Target, a PBECR4 domain-containing protein from Lactobacillaceae: MAYRINNLNDVDYLKILQDYRQNFAGKVAVITTNYKKLCSFKVSFSEQNLPHLMGWQKVIGKNSSATNIIRLIDNNEFTLANTRKNSEFFRIKDRLLNYNFLHDIFYGKLTNVCIMTSDMKPNKLKLDIVFYHPKDKQRIIVLGLRKRKNTPYFVPTTLHVEKIKNNPYLSRRKTSIKSFKWI

Starting binder, a nanobody: QVQLQESGGGLVQPGGSLRLSCAASGDFSSVDAVGWYRQAPGHQRELVAVKLEGGIADYTESVKGRFTISRDNARKMVYLQMNSLKPEDTAVYYCNAVNFFGPDGDPDGYDYWGQGTQVTVSS

Here is the predicted structure of the unmutated complex.
Amino acid sequence: MAYRINNLNDVDYLKILQDYRQNFAGKVAVITTNYKKLCSFKVSFSEQNLPHLMGWQKVIGKNSSATNIIRLIDNNEFTLANTRKNSEFFRIKDRLLNYNFLHDIFYGKLTNVCIMTSDMKPNKLKLDIVFYHPKDKQRIIVLGLRKRKNTPYFVPTTLHVEKIKNNPYLSRRKTSIKSFKWI
Amino acid sequence: QVQLQESGGGLVQPGGSLRLSCAASGDFSSVDAVGWYRQAPGHQRELVAVKLEGGIADYTESVKGRFTISRDNARKMVYLQMNSLKPEDTAVYYCNAVNFFGPDGDPDGYDYWGQGTQVTVSS
Repeated sequence: MAYRINNLNDVDYLKILQDYRQNFAGKVAVITTNYKKLCSFKVSFSEQNLPHLMGWQKVIGKNSSATNIIRLIDNNEFTLANTRKNSEFFRIKDRLLNYNFLHDIFYGKLTNVCIMTSDMKPNKLKLDIVFYHPKDKQRIIVLGLRKRKNTPYFVPTTLHVEKIKNNPYLSRRKTSIKSFKWI
Repeated sequence: QVQLQESGGGLVQPGGSLRLSCAASGDFSSVDAVGWYRQAPGHQRELVAVKLEGGIADYTESVKGRFTISRDNARKMVYLQMNSLKPEDTAVYYCNAVNFFGPDGDPDGYDYWGQGTQVTVSS
């Protein structure tokens, strides 16, 4: 059972980092679908992409490298308590509260909401594959992936919340996921 | 910044073995993946092997079971052990390192390349 976040009081940056290390970092998911343009693809997880997914670079100030953020979390020097009063905290709150969307996709039952976005016009976030799920009647949680140049892998690039109204992702062909496999 | 320098190429007979080395300098510990590519005359550069920080490796089909990529973070080295070499393996081999993200989480990231080392397998 992964670390679960139900409200802001559950948020613990070190626990998020430790959970991500245990369940994602250094692993590859192989996903197959019934849509021939998405047929099969590989998702690589790196410890270095967690700070961006959580938006931590937005609330740390100077020295916002992923390596430095991870070091400070490990040393208990970068925490919810010392970032909560940052004027930019509102920009990352929803990412923190929805960390478990990674588990819902890759360890849970939410496998049927995957779309190809590489051919979208416009594609402002330059995403190639999107997973999304309704958060409530007005919003969706989005995990966006990008194909990493010079590798056979897609990588998690964004985790965020969007409005449902007029959202172009909702008009894209939804793909049935045939299988997930960790390698 | 990461700088890469290959060594260990040369002339070898079919069925022989060769070990390529890639010395890294700079901020090597933060790269997400290392790899080897090759380019024969008249062909596009192709992936040979890639290894993720977590240890998972992937290989092009023609070299599976014959080539092994490894990484030594303490020495800042990447290796390609090439066994059972064939004339079709003749190419310039390039070391590659990849950051998936830039310093501020920029999704464009960075790619680093060595200068290449020639491997010739003479029949």

The site takes in target strands (G26 to V28, K42, S44 to S46, R146, V155 to T157, I183), helical residues including N49, H52, Q57 and K58, and a loop from R148 to Y153. The nanobody meets it with its three variable loops, CDR1 to CDR3, and part of its framework. Numbering runs sequentially along each chain, with no antibody scheme. All structures and effects here come from computation, and none has been confirmed by experiment. Each trial mutates the current lead, initially the starting binder, and is compared with it.

Would G54T/F100W be a step backward for this binder? Yes, predicted binding worsens. In CDR3, F100 lies against target R148 and V155, while G54 in CDR2 only grazes target G26. The variant cannot be placed reliably on the target. Tryptophan may be too large, or threonine may restrict a backbone that glycine left flexible; the trial does not separate the two.

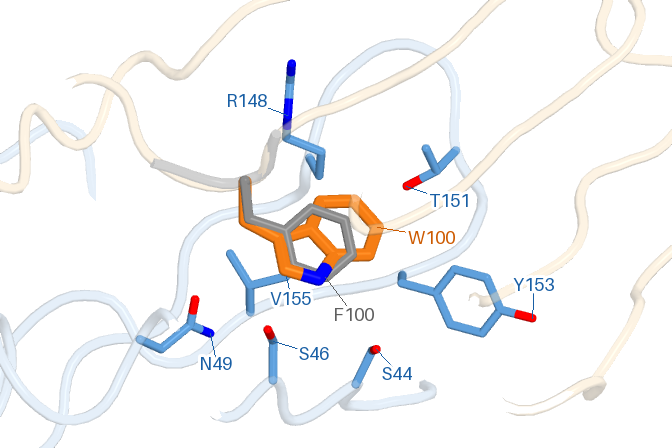
F100W near target R148 and V155, with the old side chain gray, the new one orange and target residues blue. These views use one predicted model apiece and draw its polar contacts as dashes; some don't hold up in repeat predictions, and the text doesn't count them.

How would binding shift if the binder took on S30R/V50W/F101I? It would likely weaken, and the pose becomes uncertain. V50 in CDR2 rests on target P152 and Y153, F101 in CDR3 sits against target N49, H52 and T157, and S30 in CDR1 hardly reaches the target. Crowding at 50 and the lost ring at 101 are both plausible causes. The current lead stays.

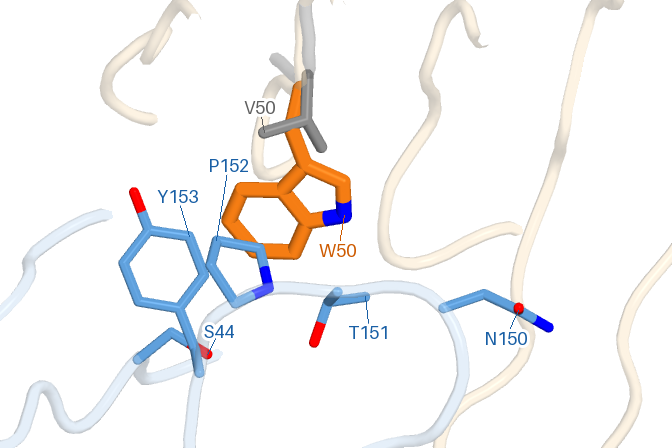
V50W beside target T151, P152 and Y153.

Does I56V/D58V, both in CDR2, render the binder less effective? No, it is predicted to be more effective, and it becomes the current lead. The shorter V56 keeps contact with target V28 and I183 but lets go of K27, which binder L52 now reaches. D58 had a salt bridge with target K42; V58 instead leans against that lysine and target Y153. An exposed salt bridge often contributes little, so nonpolar contact may serve better here, though neither mutation can be credited alone.

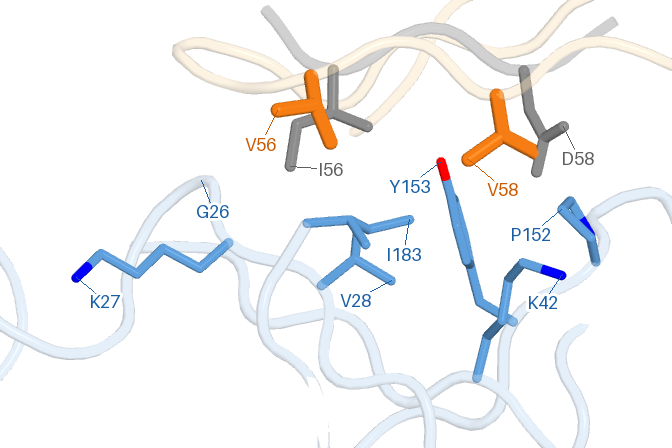
I56V/D58V with target V28, K42, Y153 and I183.

Would D32S/G105L/P107Y set the binder back? Yes, predicted binding worsens sharply, and no dependable pose remains. D32 in CDR1 hydrogen-bonds to target S46. In CDR3, the backbone of G105 hydrogen-bonds to target H52, and P107 rests on target R146. Serine may fall short of S46, or the larger CDR3 side chains may not fit.

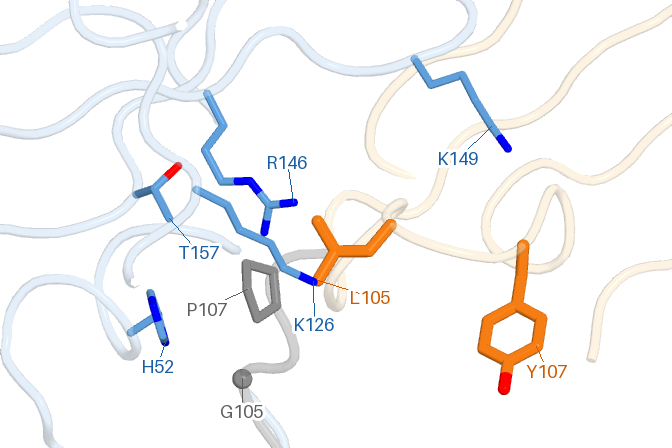
G105L and P107Y, overlaid on the earlier pose, near target H52, R146 and T157.

How would binding shift with F100L? It would likely weaken a great deal. F100 nestles among target S46, R148 and V155, and with leucine the binder has no convincing placement. Leucine is also hydrophobic, so that property alone seems insufficient. A flat ring can lie along an arginine side chain in a way a branched one cannot. The tryptophan variant also lost ground, albeit with a second mutation, which suggests that size matters too.

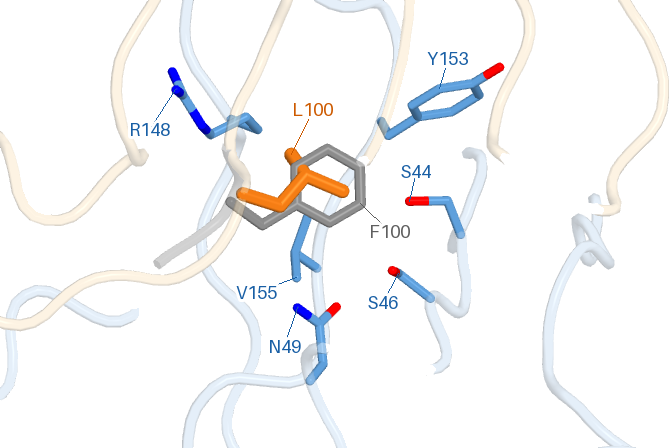
F100L, overlaid on the earlier pose, among target S46, R148 and V155.

Does D32W/E53M make the binder less effective? Yes, far less in the prediction, which settles on no clear pose. Tryptophan replaces the small carboxylate that bonds to target S46, while methionine replaces a CDR2 glutamate that only brushes target G26. The closer contact makes position 32 the likelier cause, but D32 has not been changed by itself.

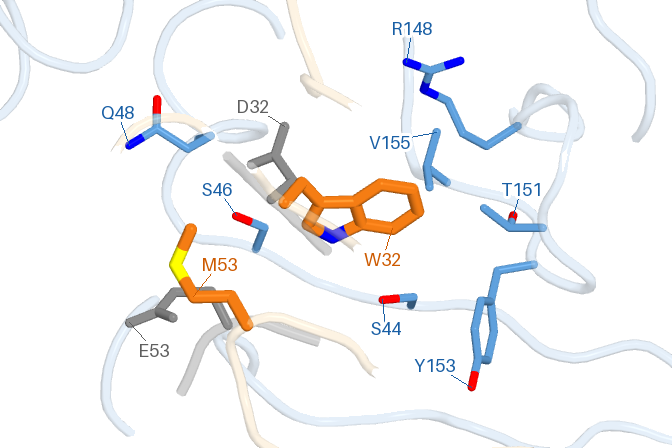
D32W/E53M, with target S44, S46 and Q48 in view.

Would L52S/F101L be a step backward? Yes, a large one for predicted binding, and the pose is again unresolved. L52 covers target G26, K27 and S44, a surface that serine is probably too small to span. Leucine at 101 removes the ring lying against target N49, H52 and T157. Either loss could be enough.

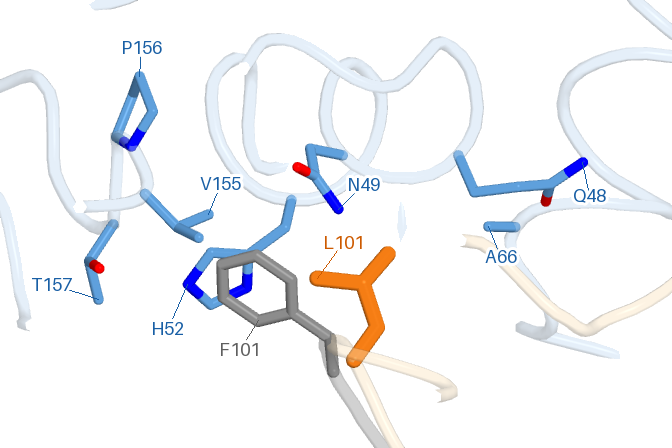
F101L, overlaid on the earlier pose, near target N49, H52 and T157.

How would binding respond to D104K in CDR3? It would probably strengthen, and the mutation is carried forward. D104 hydrogen-bonded to target S64, whereas K104 only skims target Q57 and N63. The backbone bond from binder G105 to target H52 also drops out, while binder D111 settles closer against target N150. These contacts do not explain the gain.

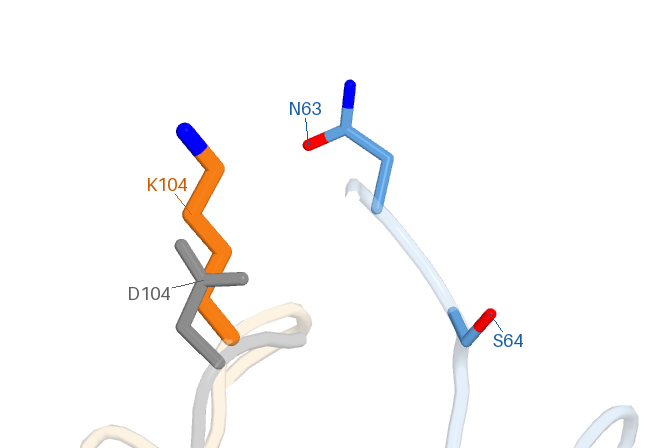
D104K near target N63 and S64.

Does N96H/P103V/G109W, all in CDR3, leave the binder less effective? Yes, it is predicted to be less effective. All three original residues are marginal to the interface. H96 now presses against target N150 and W109 against target R148, while V103 stays peripheral. Other contacts rearrange, with binder V98 leaving target T151 and binder F100 leaving target S46. Replacing a proline and a glycine may disturb the loop's shape more than the new contacts repay.

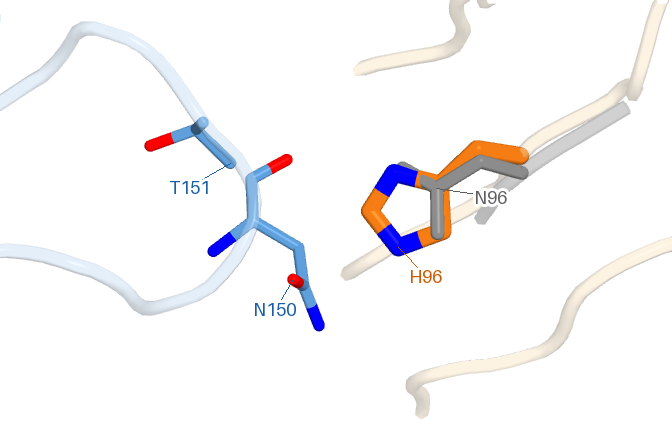
N96H beside target N150 and T151.

Would V56Y be a setback? Yes, predicted binding worsens greatly, with no trustworthy pose. V56 fits against the hydrophobic target residues V28 and I183. Both isoleucine and valine are accommodated there, so the patch seems to suit a compact aliphatic side chain and to lack room for tyrosine's ring.

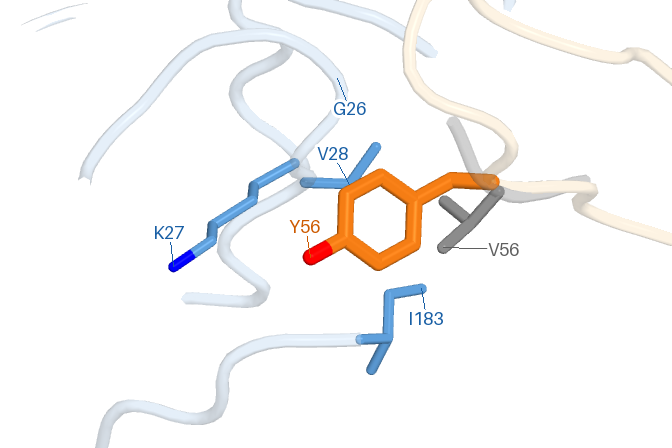
V56Y, overlaid on the earlier pose, near target V28 and I183.

How would binding shift if the binder took on P107L? It would probably strengthen, and this variant becomes the current lead. In the current model P107 lies against target R146 and makes a backbone hydrogen bond to it. L107 keeps the bond and extends its side chain to target T157. A longer, flexible aliphatic group may fill this spot better. That need not hold for any large residue, since tyrosine here was part of a variant that fared badly.

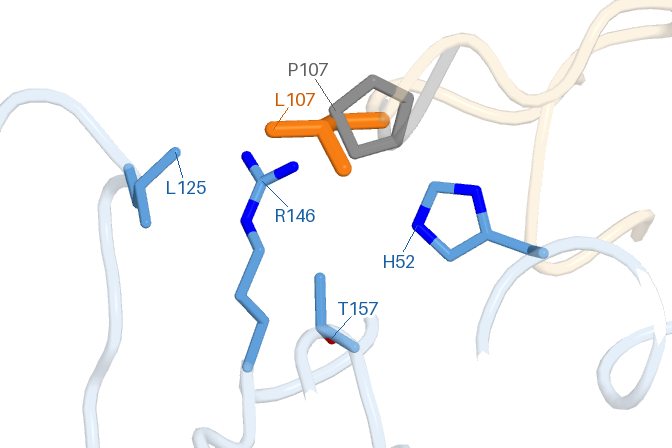
P107L with target R146 and T157.

Does Y110L in CDR3 render the binder less effective? No, it is predicted to be about equally effective, so the current lead keeps Y110. Both residues hydrogen-bond to target R148 through the backbone. Any ordinary side chain leaves those atoms in place, which probably explains why the ring is dispensable.

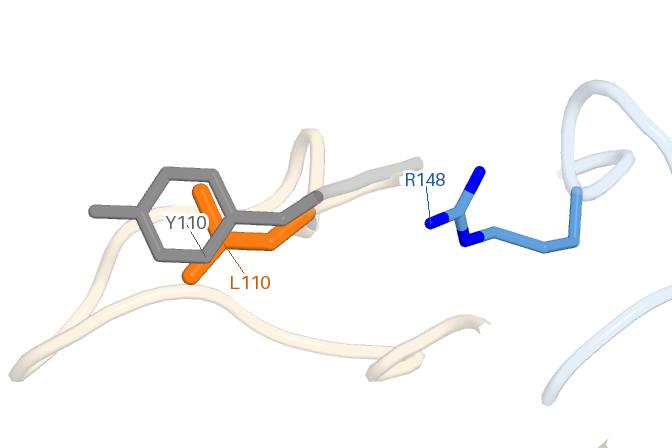
Y110L beside target R148.

Would L52P be a step backward? Yes, predicted binding falls steeply, and the binder's position becomes doubtful. Proline lacks leucine's reach across target G26, K27 and S44, and it also constrains the CDR2 backbone. Together with the earlier serine variant, this suggests that position 52 needs a sizeable nonpolar side chain.

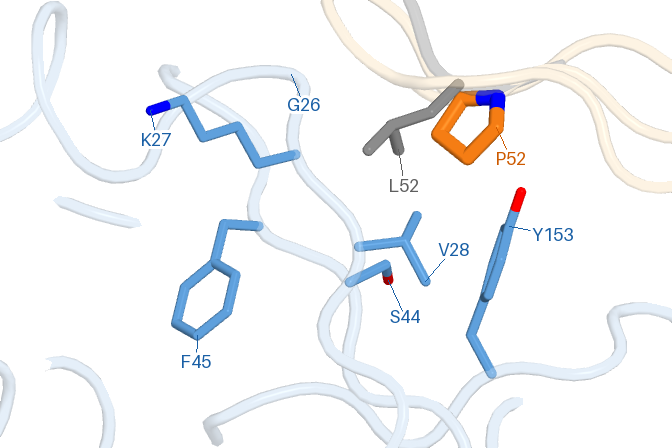
L52P, overlaid on the earlier pose, near target G26, K27 and S44.

How would binding shift with F101N? It would likely weaken severely, and no credible pose emerges. F101 now contacts target N49, H52, V155 and T157. Asparagine could in principle hydrogen-bond with the polar members of that group, but it offers far less surface. The isoleucine and leucine variants also lost ground, though with other mutations present, so the broad aromatic ring appears to be what this spot favors.

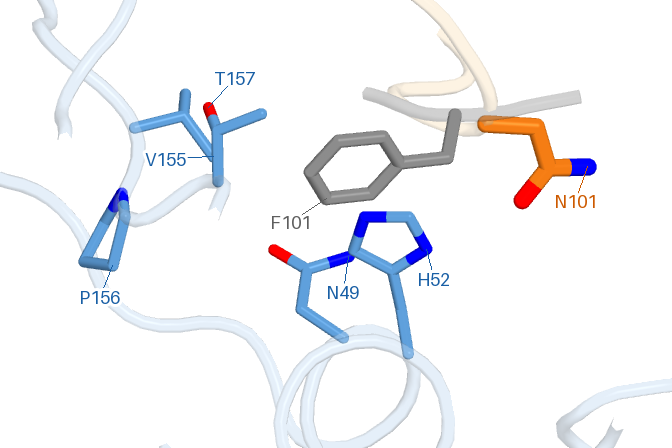
F101N, overlaid on the earlier pose, among target N49, H52, V155 and T157.

Does V50I/G54R/G105D make the binder less effective? No, the prediction has it more effective, and all three mutations are kept. I50 retains target P152 and Y153 and adds T151, a modest enlargement compared with the earlier tryptophan. G105 had a backbone bond to target H52 in the preceding model; D105 instead hydrogen-bonds to target Q57 and forms a salt bridge with target K58. R54, like glycine, scarcely meets target G26. The new contacts at 50 and 105 are the likeliest sources of the gain, but their shares are unknown.

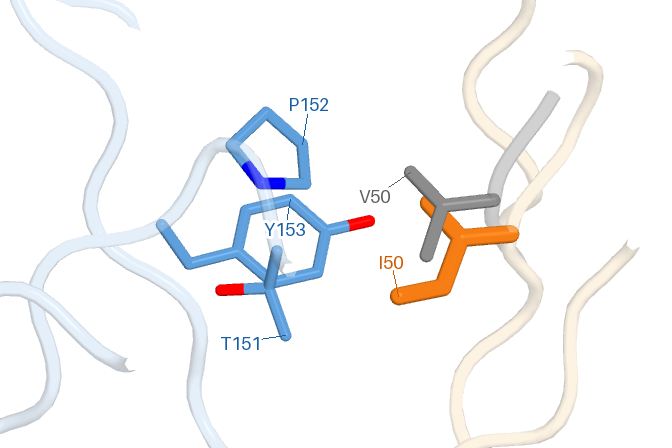
V50I against target T151, P152 and Y153.

Would R54L/D111S set the binder back? Yes, predicted binding worsens greatly. Position 54 remains peripheral. In CDR3, D111 formed a salt bridge with target R148 and a hydrogen bond with target N150, and S111 keeps only a faint touch on N150. Binder N99 and Y110 lose their backbone bonds to R148, while binder F100 and L107 gain such bonds. The aspartate probably holds this arginine in position for the rest of the loop, although R54L cannot be ruled out.

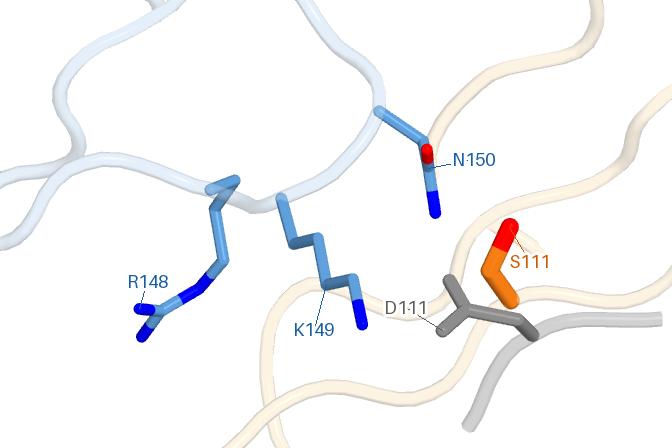
D111S near target R148, K149 and N150.

The best design overall carries V50I/G54R/I56V/D58V/D104K/G105D/P107L. It is predicted to bind far better than the starting nanobody, with a confidently modelled interface.

Its sequence: QVQLQESGGGLVQPGGSLRLSCAASGDFSSVDAVGWYRQAPGHQRELVAIKLERGVAVYTESVKGRFTISRDNARKMVYLQMNSLKPEDTAVYYCNAVNFFGPKDDLDGYDYWGQGTQVTVSS

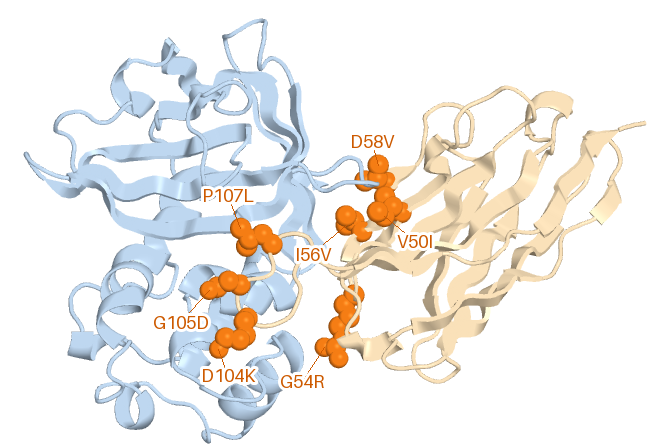
The whole final complex, with the target pale blue, the binder pale orange and side chains that differ from the start as orange spheres.

For this target, the predictions favor a CDR3 that closely surrounds target R148. They favor phenylalanine at binder 100, against target R148 and V155, and at 101, against target N49 and H52, with leucine at 107 reaching target T157. Aspartates at binder 111, 108 and 105 pair with target R148, R146 and K58 respectively, and D32 bonds to target S46. Support for these acids is less direct, since 108 was never varied and the others changed only in combination.

In CDR2, the predictions favor aliphatic side chains of measured size: I50 and V58 by target Y153, L52 across target G26, K27 and S44, and V56 on target V28 and I183. Binder 110 accepts tyrosine or leucine, and lysine is preferred to aspartate at 104 for reasons that remain unclear. The changes to avoid are removing the ring at 100 or 101, shrinking 52, putting a bulky aromatic at 56 and, more tentatively, adding one at 32 or 50 or giving up the charge at 111.